Q: What surface of the target does the binder cover?

A: A mostly helical, largely hydrophobic surface of an AraC family transcriptional regulator from Hyphomicrobiales. The binder, a 93-residue minibinder, lays two helices against it. All complexes here are modelled, and the binding outcomes are predicted from them rather than measured.

Q: The target sequence is: MMSQTSFMKTEGAVSFGEKLAASDQFVALFKEGMDLVGAAAAYLDGEGRKEAQALPRPVALAYAVESMRLTTRLMQIASWLLLQRAVNEGELSRAEAASEKRRIRLARQDAVSSEDLLTELPRRLCELVELSLRVQARIRHLDGLIYDPAPGARPSMPKSPVAGQIAQLQAAFAQDSRV

The starting binder is: SSNLSPKEIERRAKLKVLKNEIGDVLLKYEAKHTALFVKLWKTFLKVKKNAGSNKKSKKYFKQEFETLDDFADAVKDLEKDFEKIIDKVDAAQ

What does Leu78 to Val do in the binder's second helix?

A: Predicted binding is essentially unchanged. The smaller valine still reaches the target's Val162, and the starting binder remains the best design so far.

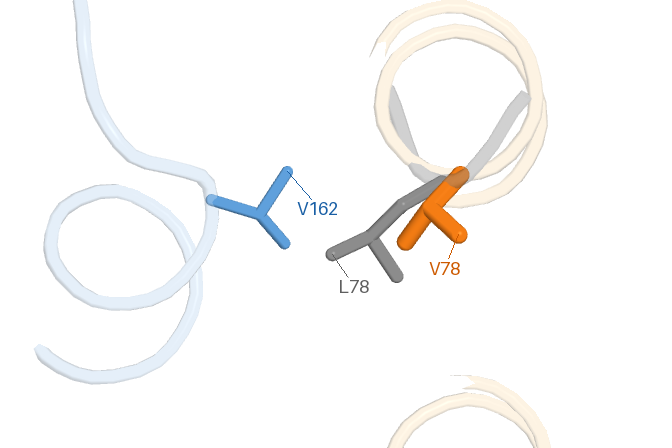
Leu78 to Val beside target Val162, with the old side chain gray, the new one orange and target residues blue. Only one of the repeated predictions is pictured each time, with dashes for its possible hydrogen bonds; the text goes by what most predictions agree on, which may be fewer bonds.

Q: And Asp24 to Gln, in the first helix?

A: The calculation has no clear preference. A salt bridge to target Arg57 becomes a glancing contact, suggesting that this charge pair is dispensable. Asp24 stays.

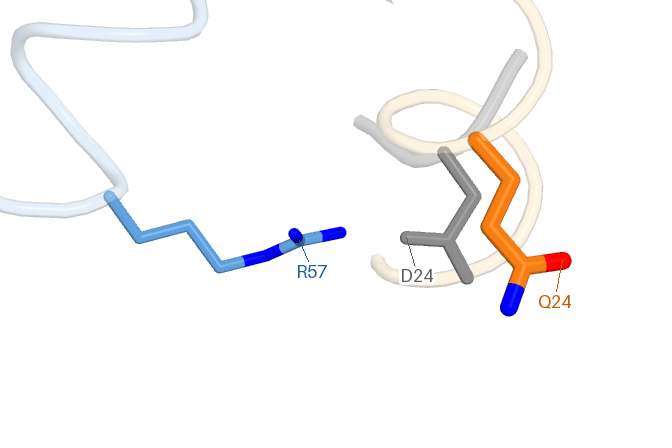
Asp24 to Gln beside target Arg57.

Q: What about Glu79 to Met with Ile86 to Arg, both in the second helix?

A: Predicted binding is greatly reduced. Glu79 meets target Pro161 and forms a backbone hydrogen bond with Gln165, while Ile86 rests against target Gln165 and Leu169. The methionine only grazes target Gln168, the arginine finds no lasting partner, and the binder shifts. Either substitution could be responsible.

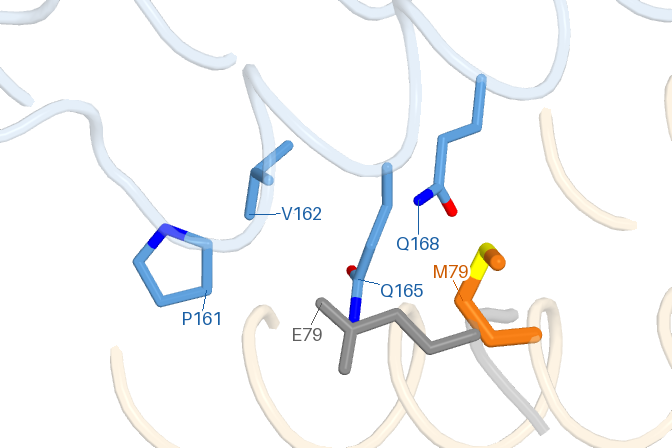
Glu79 to Met with target Pro161, Val162, Gln165 and Gln168.

Q: How does Phe82 to Leu fare in that helix?

A: The modelled interface improves, making this mutant the best design so far. Leucine keeps the contact with target Gln165 but gives up Ile166, and distant contacts rearrange. A smaller hydrophobic side chain may let the helices settle more comfortably.

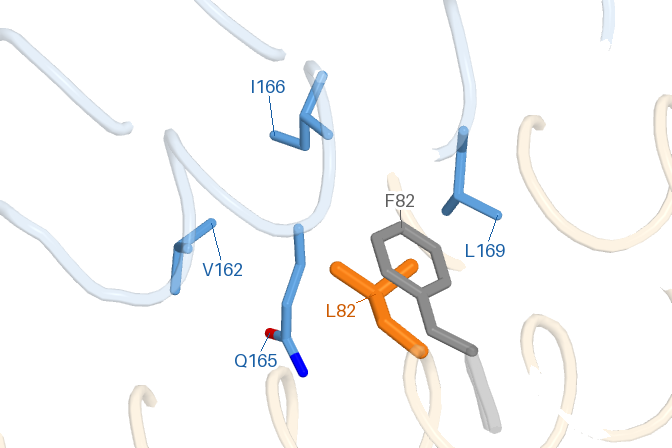
Phe82 to Leu with target Val162, Gln165, Ile166 and Leu169.

Q: With Leu82 carried forward, what about Leu27 to Lys plus Leu68 to Asp?

A: This mutant is much less likely to bind, by the model. In the first helix, position 27 loses target Leu61. In the second, position 68 leaves target Met75 and Ser79 and only brushes Arg105. Charges probably suit these largely nonpolar contacts poorly, though the two effects cannot be separated.

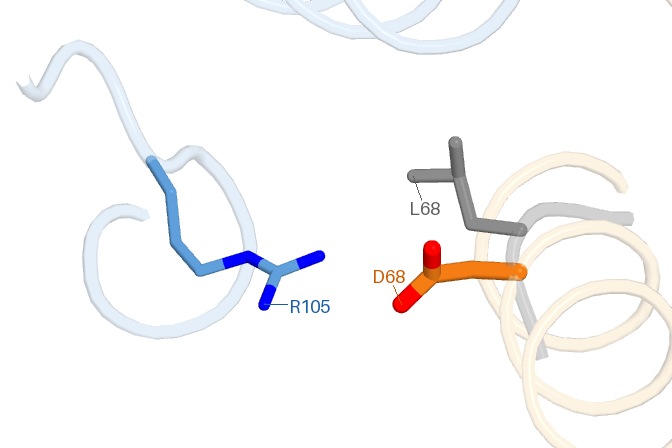
Leu68 to Asp near target Arg105, with the old binder laid onto the new pose.

Q: And Phe44 to Tyr with Leu68 to Pro?

A: The pair is expected to hurt. Tyrosine, in the first helix, keeps target Met34 and Leu82 but loses Phe30, while proline hardly reaches target Met75 and Ser79. The cause could be a hydroxyl in a greasy patch, proline's tendency to disrupt helices, or both.

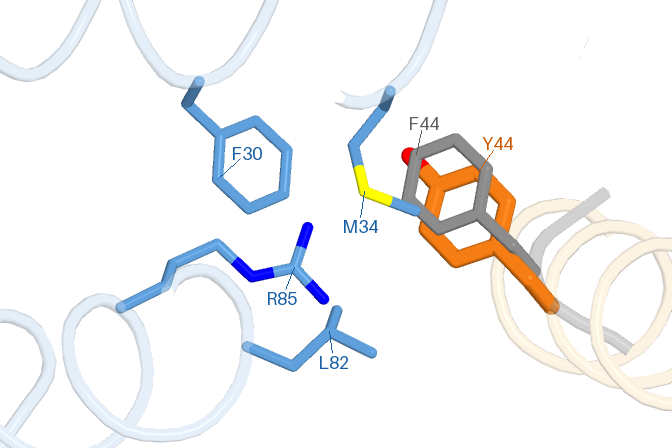
Phe44 to Tyr with target Phe30, Met34, Leu82 and Arg85.

Q: What comes of Val38 to Asn with Leu78 to Ile?

A: The modelled interface deteriorates sharply. Val38, in the first helix, sits against target Ala41 and Asp45, which the polar asparagine only skims. Ile78 retains target Val162 but loses Met68. Since valine is tolerated at 78 in the starting binder, asparagine is the likelier cause, but it is not tested alone.

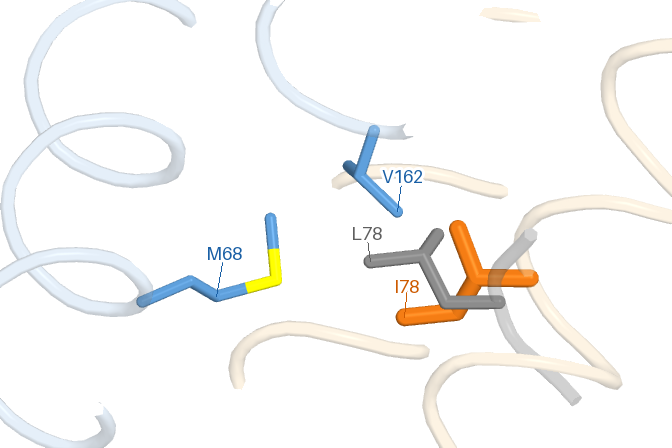
Leu78 to Ile with target Met68 and Val162.

Q: What does Tyr29 to Phe do in the first helix?

A: It is strongly disfavored by the calculation. Removing the hydroxyl turns a marginal contact with target Met68 into a fuller one, while binder Glu30 loses that methionine and binder Leu26 loses target Val65. These mixed changes do not readily explain so large a drop.

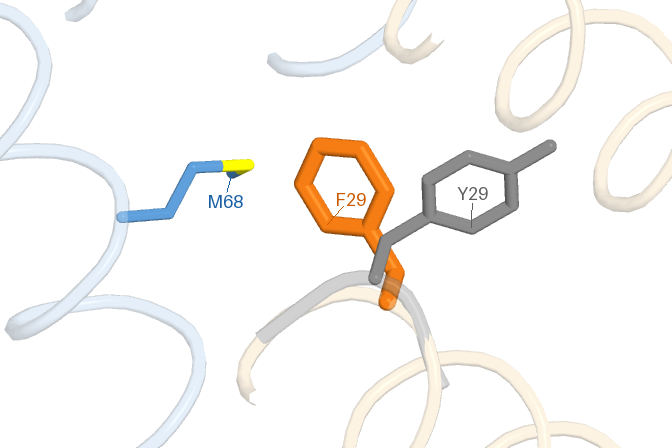
Tyr29 to Phe beside target Met68.

Q: And Lys19 to Val, earlier in that helix?

A: Predicted binding stays about level. Both side chains lie against target Phe173, so the lysine's charge seems unnecessary there. The substitution is not kept.

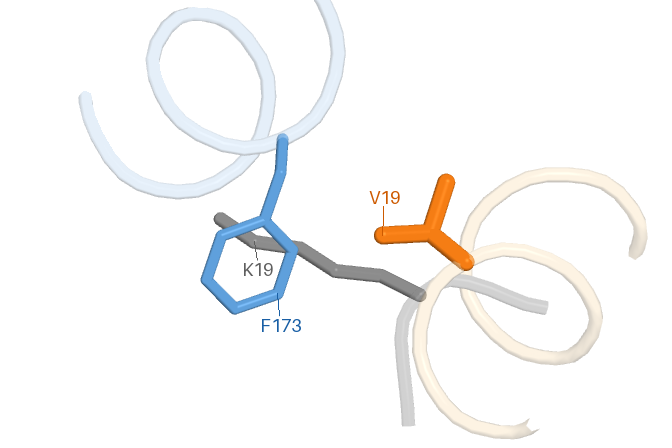
Lys19 to Val beside target Phe173.

Q: How about Phe37 to Trp?

A: It is expected to hurt badly. From the first helix, Phe37 nestles among target Val37, Ala40, Ala41, Thr71, Leu74 and Met75. Tryptophan loses Ala40, and hydrogen bonds from binder Asn20 and Glu30 to target Arg57 and Ser67 disappear. The larger ring may be too bulky for this pocket.

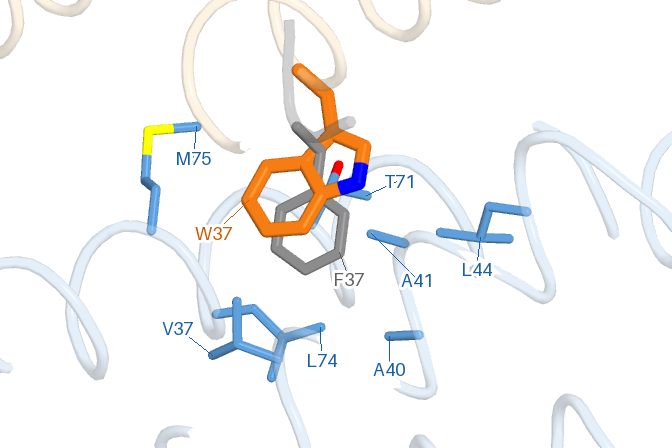
Phe37 to Trp with target Val37, Ala40, Ala41, Leu44, Thr71, Leu74 and Met75.

Q: What about Gly23 to Gln, also in the first helix?

A: The model finds binding about equally likely. Glutamine reaches target Arg57 and Leu61, which glycine scarcely meets, and hydrogen bonds to the arginine. However, binder Asn20 and Asp24 lose their links to that arginine, so the changes may cancel. Gly23 stays.

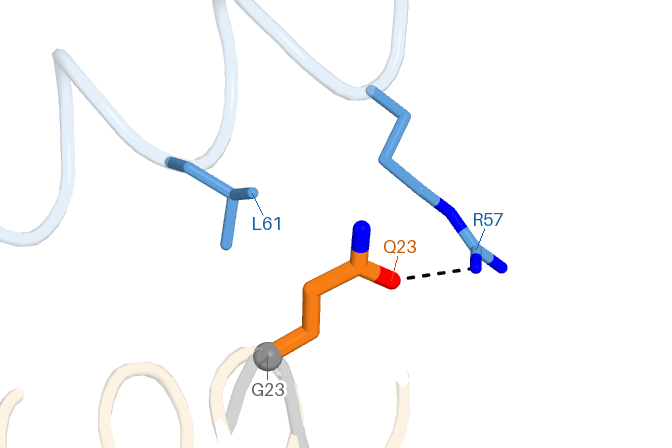
Gly23 to Gln with target Arg57 and Leu61.

Q: And Trp41 to Tyr, further along?

A: Predicted binding is effectively unchanged. Either ring covers target Val37, Gly38 and Ala41, so the smaller aromatic appears sufficient. Trp41 is retained.

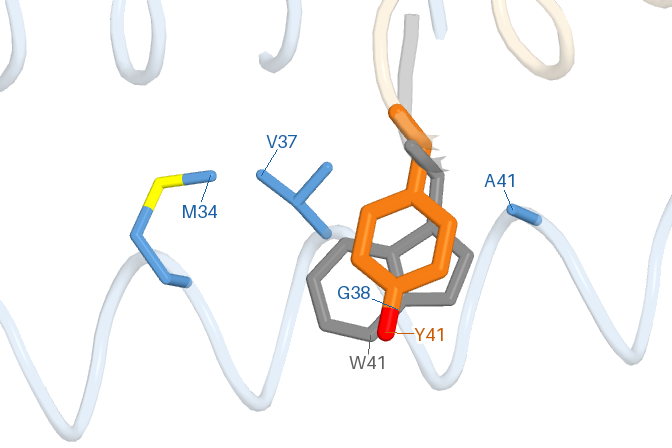
Trp41 to Tyr with target Met34, Val37, Gly38 and Ala41.

Q: What happens with Lys19 to Tyr?

A: It is expected to make little difference. Tyrosine contacts target Leu169 as well as Phe173, but binder Ile22 loses Phe173, perhaps offsetting the gain. Lys19 remains.

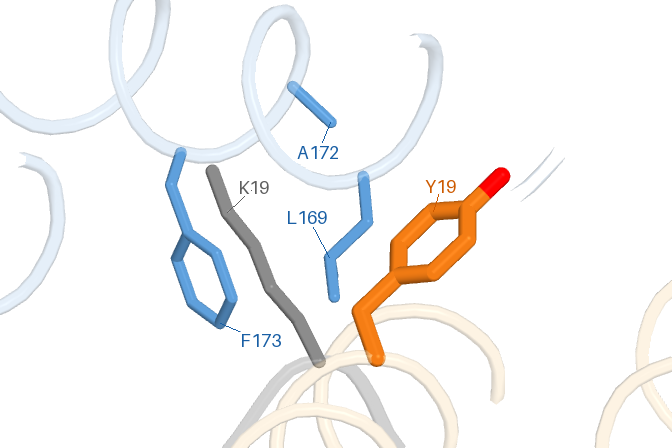
Lys19 to Tyr with target Leu169, Ala172 and Phe173.

Q: How does Ile22 to Phe with Phe37 to Leu fare, both in the first helix?

A: Predicted binding is improved, and this becomes the best design so far. Phe22 keeps target Leu169 and Phe173 and extends to Ile166 and Gln170. Leu37 meets the same pocket residues as phenylalanine with less bulk. Broader coverage at 22, an easier fit at 37, or both could account for the gain.

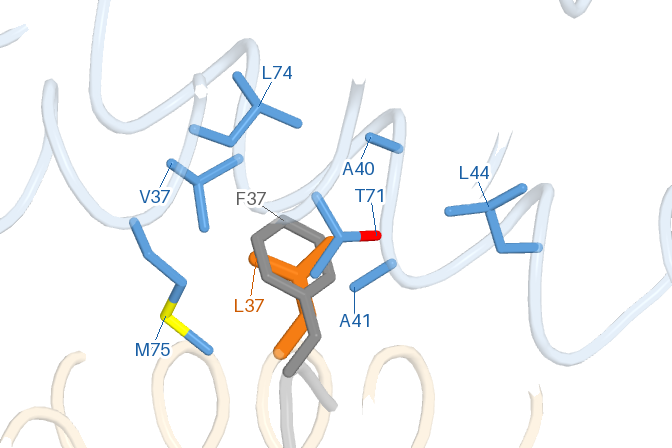
Phe37 to Leu with target Val37, Ala40, Ala41, Leu44, Thr71, Leu74 and Met75.

Q: On that design, what do Arg12 to Gln and Gln63 to Lys do?

A: The calculation is indifferent, so neither is kept. Gln12, in the first helix, removes a positive charge near target Arg178 and lightly touches Asp176. Position 63, in the second, has no consistent target partner either way. The apparent repulsion probably costs little.

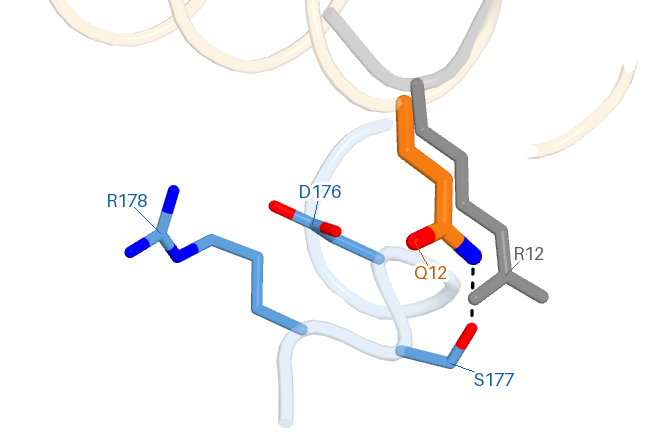
Arg12 to Gln with target Asp176, Ser177 and Arg178.

Q: Which design is best overall?

A: The one combining Ile22 to Phe, Phe37 to Leu and Phe82 to Leu, whose predicted binding is greatly improved over the start.

Its sequence is: SSNLSPKEIERRAKLKVLKNEFGDVLLKYEAKHTALLVKLWKTFLKVKKNAGSNKKSKKYFKQEFETLDDFADAVKDLEKDLEKIIDKVDAAQ

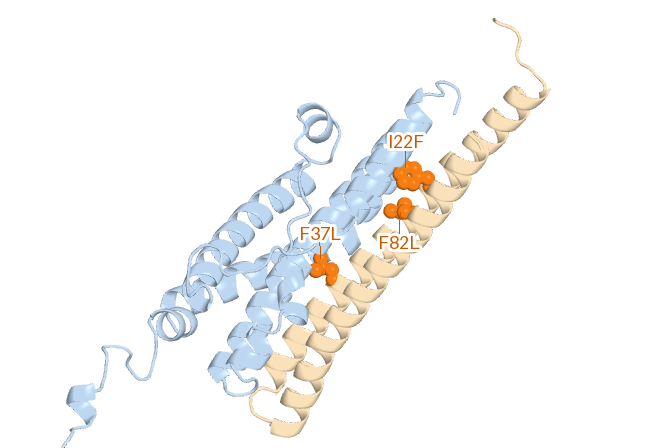
The final complex, with the target pale blue, the binder pale orange and the side chains that differ from the start as orange spheres.

Q: What does this target want from a binder?

A: The predictions favor hydrophobic side chains of suitable size along both helices: leucine at 82 against target Val162 and Gln165, and, as a pair, phenylalanine at 22 by target Leu169 and Phe173 with leucine at 37 in the pocket around target Leu74.

They also favor keeping binder Leu27, Val38, Phe44, Leu68 and Ile86 nonpolar and retaining Glu79, though that evidence comes from paired substitutions. Binder positions 12, 19, 23, 24 and 63 tolerate the changes tried, and 41 accepts either tryptophan or tyrosine. The predictions argue against tryptophan at 37, removing Tyr29's hydroxyl and, less certainly, placing charges, polar groups or proline at the hydrophobic contacts.